# Shaping a Minibinder for an LprI Family Protein

The surface covered by the binder in this study was built mostly from helices, with aliphatic and aromatic side chains lying among polar and charged ones. It belonged to a lysozyme inhibitor LprI family protein from Bacillaceae, of which the sequence below may represent one domain.

Target sequence: YQLLEDYALNHQLWDGVLNEIYGVLKTILSEAEMNDLKNEQRQWIKDRDEKVEAMPGYEEAGSLGRAEKVEAKFQITKERCYELVNNYME

Starting minibinder, 88 residues: SPLLSKSRAEMFIEKLKSIADLLYSMIMKLIKSGFDKEKLEKLLKELDKTIKEIEELEKRPVTKEDIEKVKNKLKKIIKKISRVAYAR

Modelled complex:
Amino acid sequence: YQLLEDYALNHQLWDGVLNEIYGVLKTILSEAEMNDLKNEQRQWIKDRDEKVEAMPGYEEAGSLGRAEKVEAKFQITKERCYELVNNYME
Amino acid sequence: SPLLSKSRAEMFIEKLKSIADLLYSMIMKLIKSGFDKEKLEKLLKELDKTIKEIEELEKRPVTKEDIEKVKNKLKKIIKKISRVAYAR
Repeated sequence: YQLLEDYALNHQLWDGVLNEIYGVLKTILSEAEMNDLKNEQRQWIKDRDEKVEAMPGYEEAGSLGRAEKVEAKFQITKERCYELVNNYME
Repeated sequence: SPLLSKSRAEMFIEKLKSIADLLYSMIMKLIKSGFDKEKLEKLLKELDKTIKEIEELEKRPVTKEDIEKVKNKLKKIIKKISRVAYAR
């Protein structure tokens, strides 16, 4: 349970960072570009969550399987943060 | 407040460093793009100070509160970045 709690905290941190980056991009991108990014983000969130749910989890194995899914979720979110900065802030 | 285990402290510190690195990259890209350089350089100084605080945490046992303080400072810096970008 401590491992799961630690990974959940990491996801909360990276989710917060992602939201702030998205807000900064709103001040940079044109309206059309921002509408495209908004649709891209909706699809990205769906794709991320589906990828995590499709992971071989241990619903029967308990908290270790859930911790691994939460870790994957924040790692994918961290990667998206870097992707948005690199692709849209240059 | 109880001390974090060494492995938990290292995990949190590593993640704080990653966030700080990302924020540094964001500020540099905004300066390059012509946003308010004076305000953004002030934020670089705040970020550098926070990075030094993170480095000090590596030298001693840390509590969860130590981690939360640095996390909150990083959150404030990214919100200030947003305000500079929005004020353009």

All structures were modeled, and every effect on binding should be read as a prediction rather than a measurement. Each trial made one mutation in the best design so far and compared the variant with that design.

## Trial 1: L22K

Under L22K, predicted affinity for the target went down. The mutation put a charged lysine in place of a leucine in binder helix 1. Neither design could be placed reliably on the target, so contacts could not explain the loss, although burying a charge is generally costly. L22 stayed.

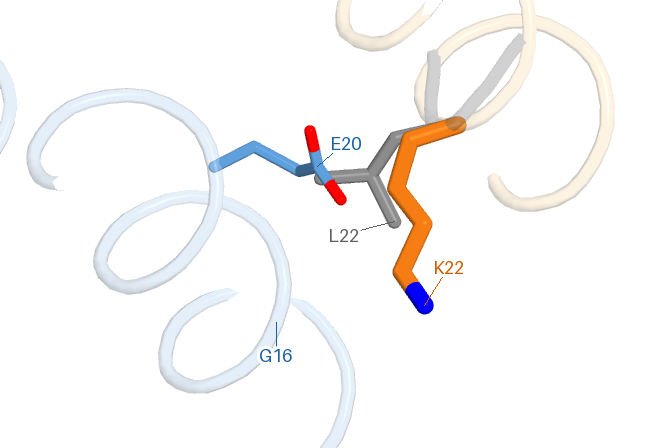
L22K, with the old binder overlaid on the new pose, showing the old side chain in gray, the new one in orange, and target G16 and E20 in blue. The close-ups each come from a single predicted structure, whose polar contacts are dashed; the text counts only contacts that most of the models share.

## Trial 2: M26Q

The predicted outcome of M26Q was a loss of binding. Glutamine has about the reach of methionine but ends in a polar amide, which suggested that this helix 1 position needed hydrophobic character. The binding geometry remained too uncertain to confirm this, and M26 was retained.

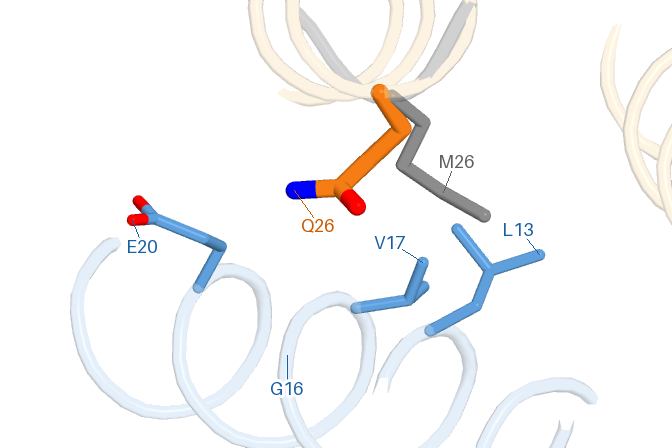
M26Q near target L13, G16, V17 and E20, with the old binder overlaid on the new pose.

## Trial 3: I78N

In the models, the I78N variant seemed to bind less strongly than the best design so far. No dependable contacts were available. Asparagine is more polar than isoleucine and a poorer helix former, so either packing or the stability of binder helix 3 may have suffered. The mutation was dropped.

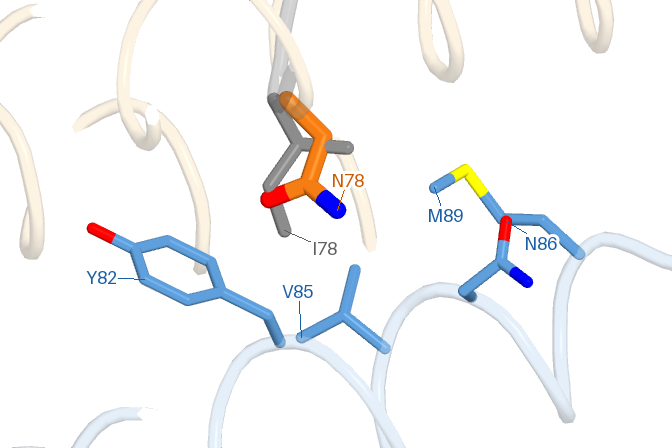
I78N near target Y82, V85, N86 and M89, with the old binder overlaid on the new pose.

## Trial 4: L22Y

Under L22Y, computed affinity fell, again without a well-defined complex. Both lysine and tyrosine had now fared worse than leucine at binder position 22, pointing to a preference for a nonpolar side chain of moderate size. Leucine was kept.

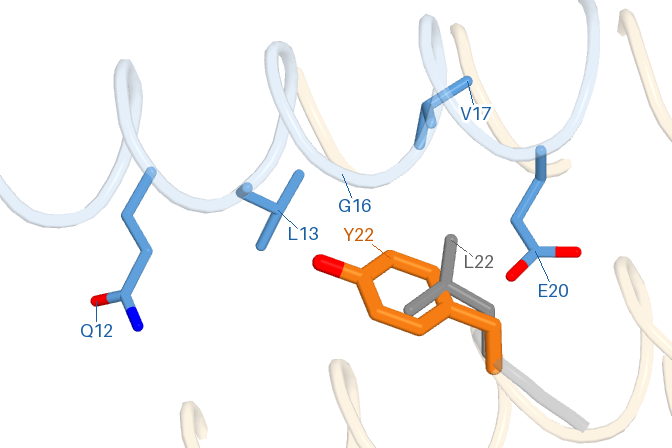
L22Y near target Q12, L13, G16, V17 and E20, with the old binder overlaid on the new pose.

## Trial 5: K29Y

The outcome of K29Y was no real change in predicted binding. The binder's placement was still unresolved, but tolerance of an aromatic ring suggested that a positive charge was not essential at this helix 1 position. K29 stayed.

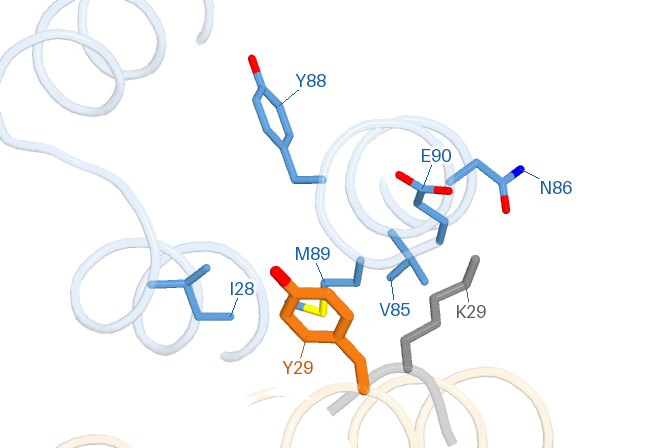
K29Y with target I28, V85, N86, Y88, M89 and E90.

## Trial 6: S18I

The modeled S18I variant appeared to bind about as strongly as the best design so far. A small hydroxyl side chain in binder helix 1 became a branched hydrocarbon, but there were no trustworthy contacts to show why this mattered so little. Serine was retained.

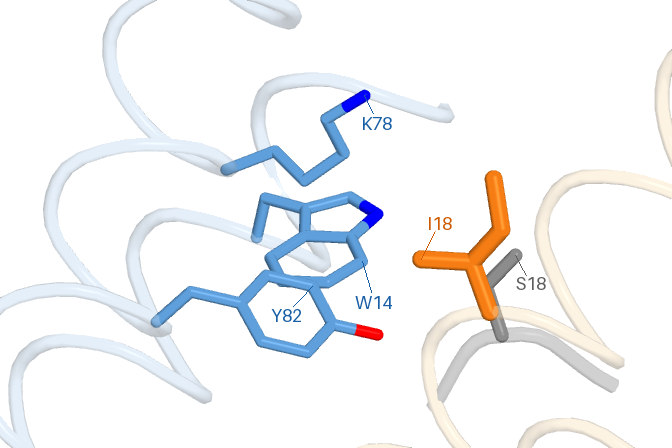
S18I with target W14, K78 and Y82.

## Trial 7: K29Q

Under K29Q, predicted affinity declined. Loss of charge alone was an unlikely cause, since tyrosine had been tolerated. Lysine and tyrosine both offer more nonpolar surface than glutamine, a possible explanation that the uncertain geometry left untested. The mutation was set aside.

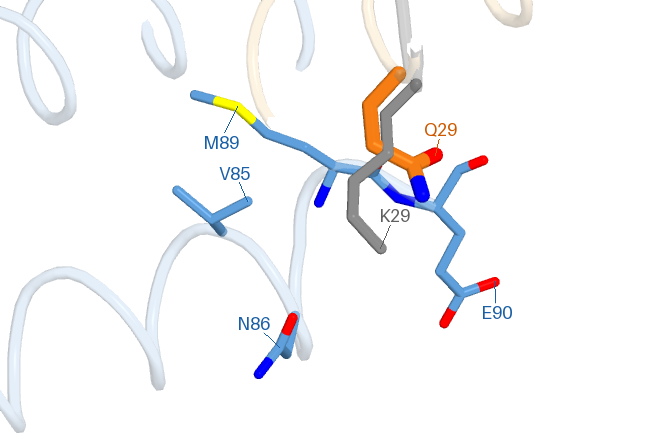
K29Q with target V85, N86, M89 and E90.

## Trial 8: I19L

The outcome of I19L was a large gain in predicted binding. The previously ill-defined complex now had a clear arrangement, with L19 of binder helix 1 resting against target L13, W14 and V17.

Leucine and isoleucine are isomers, so the difference probably lay in shape. Leucine branches one carbon farther from the backbone, which suits a helix and may have let it fit this hydrophobic patch more closely. I19L was carried forward.

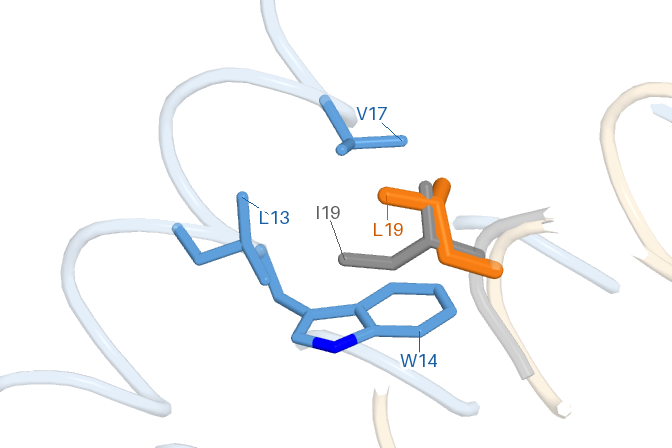
I19L with target L13, W14 and V17.

## Trial 9: R8T

The R8T variant was predicted to bind far less strongly than the best design so far. In binder helix 1, R8 had lain against target Q2 and formed a salt bridge with target D6. Threonine, short and uncharged, made no consistent contact.

Binder F12 gained a contact with target N10, but binder M11 and S18 lost their packing against target D6 and W14, respectively. The arginine thus appeared to anchor this end of the helix, and it was kept.

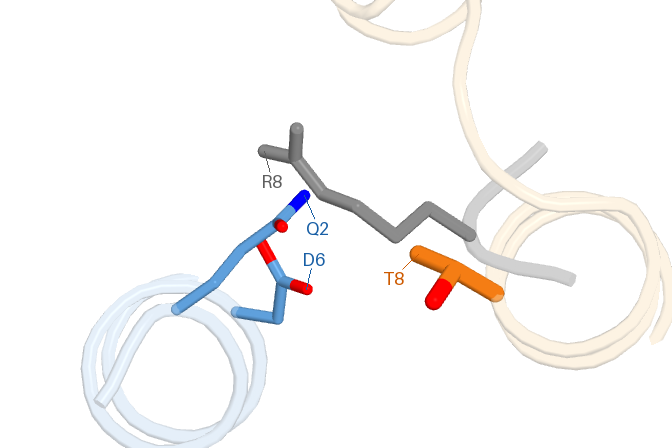
R8T with target Q2 and D6.

## Trial 10: A85S

Under A85S, computed affinity dropped sharply. A85, in binder helix 3, had nestled against target V24 and T27. Serine kept both contacts and hydrogen bonded to target T27 through its side chain and backbone, while binder K29 gained a salt bridge with target E90.

These added contacts did not explain the loss. Possibly, stripping water from a hydroxyl beside a valine cost more than the new bonds repaid. A85 stayed.

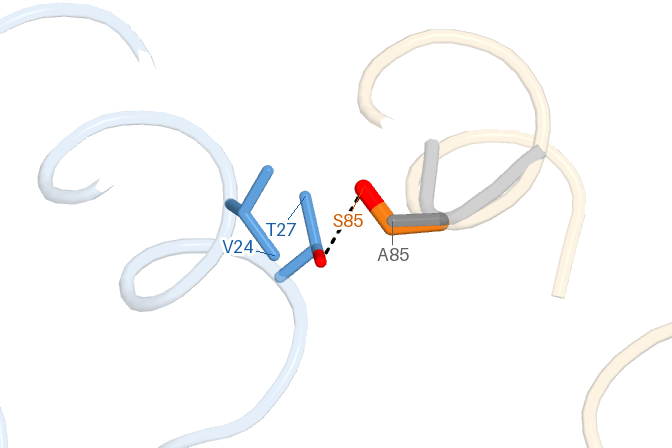
A85S with target V24 and T27.

## Trial 11: K71Q

The predicted outcome of K71Q was a gain in binding. Both side chains at this helix 3 position leaned on target L13, so the contacts showed no obvious cause. A neutral amide may have been easier than a charge to accommodate beside a leucine. K71Q joined I19L in the best design so far.

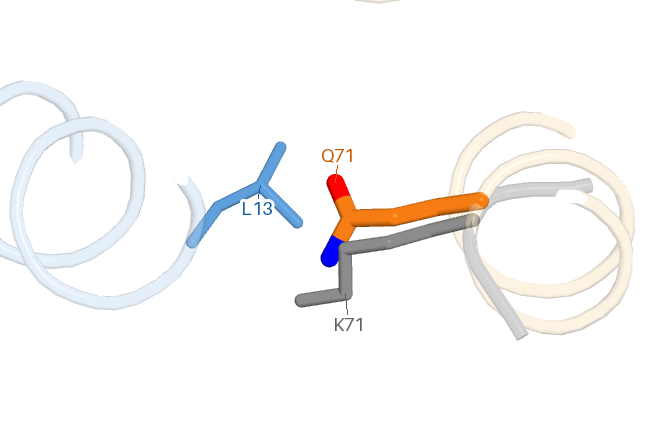
K71Q with target L13.

## Trial 12: K29E

In the models, the K29E variant seemed to bind much less strongly than the best design so far. Lysine had stretched across target V85 and M89. Glutamate instead touched target M89 and E90, and binder L30 lost its contact with target M89, although binder F12 gained one with target L9.

Repulsion between the two glutamates was a plausible cause. Taken with tyrosine and glutamine, both tried in the starting design, the result suggested that binder position 29 favored nonpolar surface and no negative charge. Lysine remained.

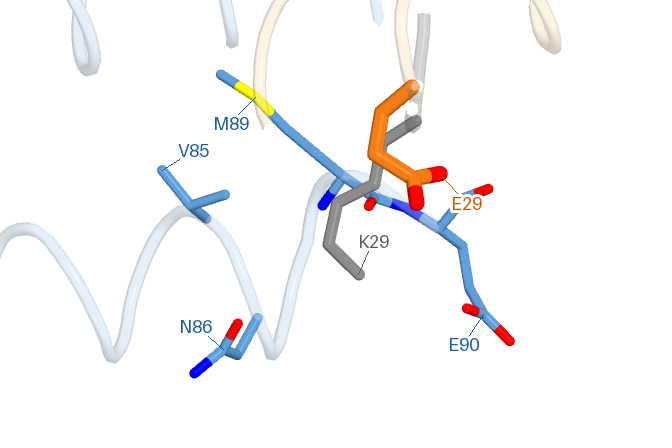
K29E with target V85, N86, M89 and E90.

## Trial 13: F12L

Under F12L, predicted affinity decreased. The phenylalanine in binder helix 1 had packed against target D6, whereas the smaller leucine only grazed target N10. A salt bridge formed between binder K64 and target E5, and another was lost between binder K79 and target E20. The ring may therefore have helped to seat the whole binder, and F12 was retained.

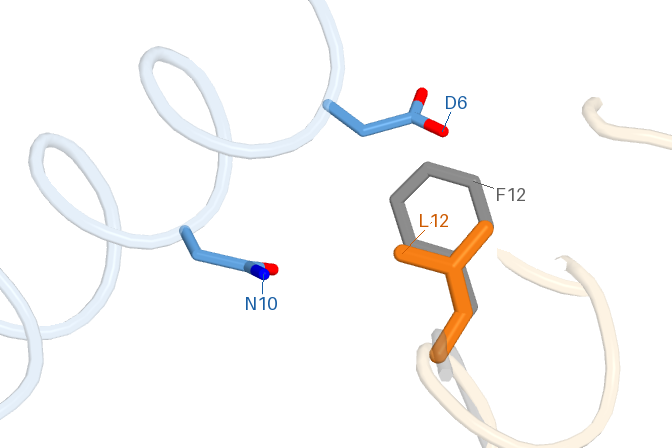
F12L with target D6 and N10.

## Trial 14: L19R

The outcome of L19R was a severe loss of predicted binding. Leucine had engaged target L13, W14 and V17, but with arginine the binder could no longer be positioned reliably. A long, charged side chain presumably did not suit that hydrophobic patch. Since isoleucine had also fared poorly, both shape and polarity seemed to count. L19 stayed.

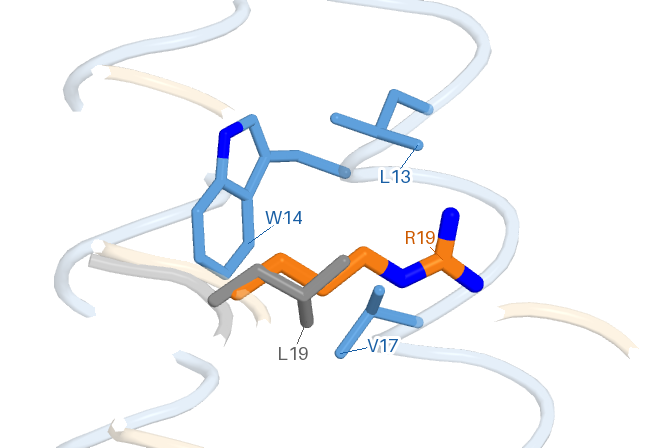
L19R with target L13, W14 and V17.

## Trial 15: Y86H

The Y86H variant was expected to bind about as strongly as the best design so far. Both rings reached from binder helix 3 to cover target G23 and T27, and histidine added a hydrogen bond to the backbone of that glycine. Either flat ring apparently suited the shallow surface that a glycine leaves. Y86 was kept.

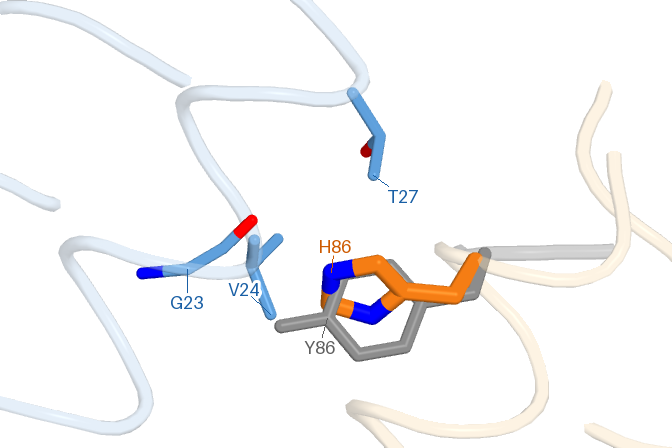
Y86H with target G23, V24 and T27.

## Trial 16: K15Q

Under K15Q, predicted affinity rose greatly. The lysine in binder helix 1 had contacted only target F74. Glutamine preserved that contact, added packing against target N10, and hydrogen bonded to target W14 and K78.

An amide oxygen can accept hydrogen bonds from tryptophan and lysine, whereas the original lysine could only donate them and may have been repelled by target K78. This seemed to outweigh the loss of packing by binder L19 and L22 against target L13 and W14, respectively, and of a salt bridge from binder K64 to target D6. K15Q was carried forward.

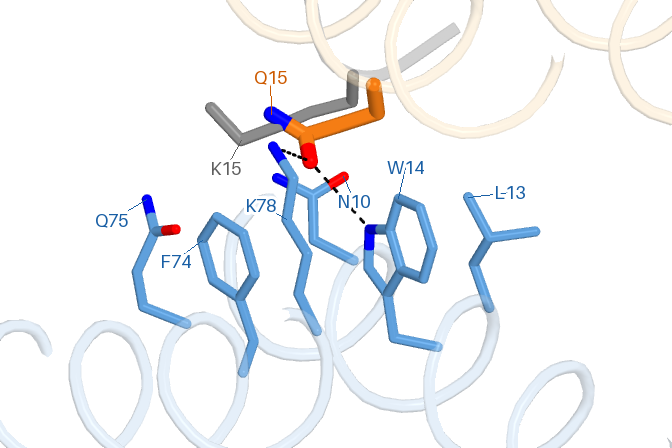
K15Q with target N10, L13, W14, F74, Q75 and K78.

## Trial 17: I31K

The outcome of I31K was no real change in computed binding. Neither side chain at this helix 1 position made lasting contact with the target, which probably explained why so different a residue was tolerated. I31 stayed.

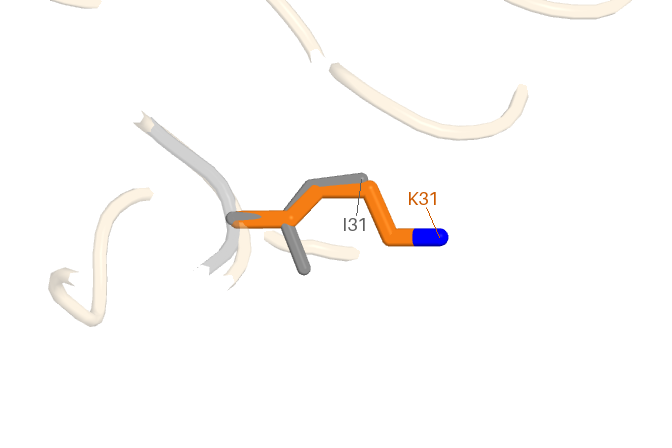
I31K, with no target residue near enough to be drawn.

## Trial 18: L30F

The modeled L30F variant seemed to bind about as well as the best design so far. Leucine in binder helix 1 had touched target M89, and phenylalanine also reached target V24. However, binder A85 lost its packing against target V24 and T27, so the changes may have canceled. L30 was retained.

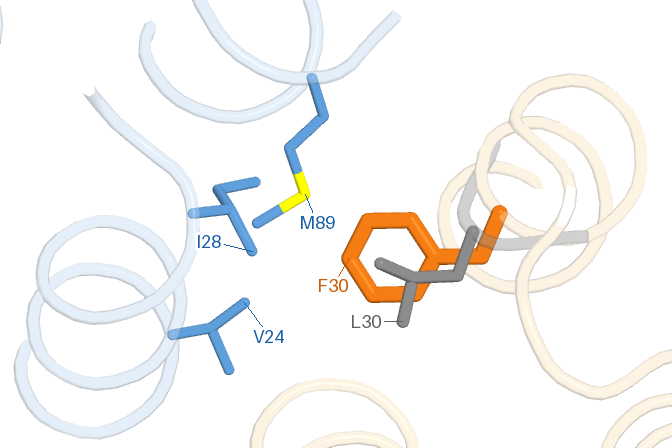
L30F with target V24, I28 and M89.

## Trial 19: M26I

Under M26I, predicted affinity held steady. Isoleucine met the same target residues as methionine: I21, V85 and M89. Given the earlier loss with glutamine, hydrophobicity appeared to matter more than exact shape at binder position 26. Methionine stayed.

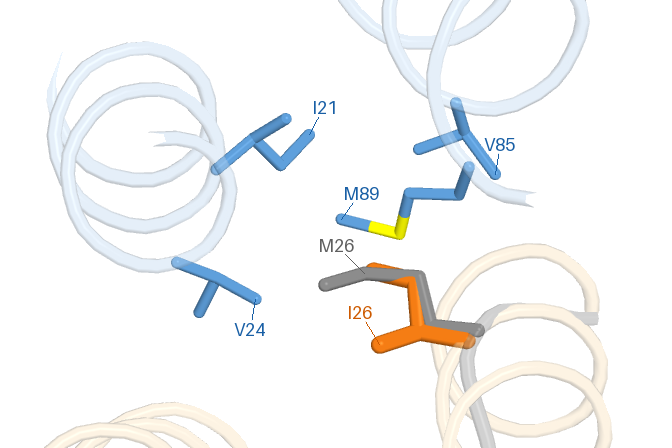
M26I with target I21, V24, V85 and M89.

## The resulting design

The best design overall combined I19L, K71Q and K15Q. It had a confidently modeled interface and was predicted to bind far better than the starting design.

Final sequence: SPLLSKSRAEMFIEQLKSLADLLYSMIMKLIKSGFDKEKLEKLLKELDKTIKEIEELEKRPVTKEDIEKVQNKLKKIIKKISRVAYAR

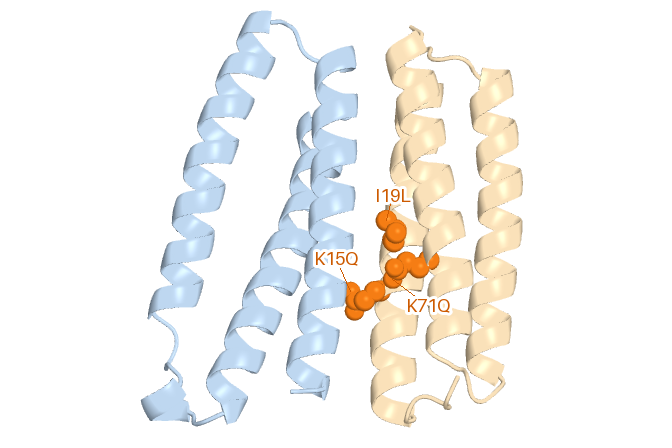
The final complex, with the target in pale blue, the binder in pale orange, and side chains that differ from the start as orange spheres.

## What this target wants from a binder

The predictions favored a hydrophobic stripe along binder helix 1: leucine at 19 against target W14 and V17, leucine at 22 against target C81, Y82 and V85, and methionine or isoleucine at 26 against target I21, V85 and M89. Around this stripe they favored glutamine at 15 to hydrogen bond with target W14 and K78, arginine at 8 and phenylalanine at 12 beside target D6, and lysine at 29 across target V85 and M89.

On binder helix 3, the models preferred neutral glutamine at 71 beside target L13, isoleucine at 78 against target V17 and E20, and small, nonpolar alanine at 85 against target V24 and T27. Either tyrosine or histidine served at 86. Binder K79 and S82 made polar contacts with target E20, but neither was varied.

The binder changes to avoid, by these predictions, were positive charge at 15, 19 or 22, negative charge at 29, shorter replacements at 8 or 12, and polar substitutes at 26, 78 or 85. An extra hydrogen bond did not by itself improve predicted binding; each side chain also had to suit the shape and polarity of its surroundings.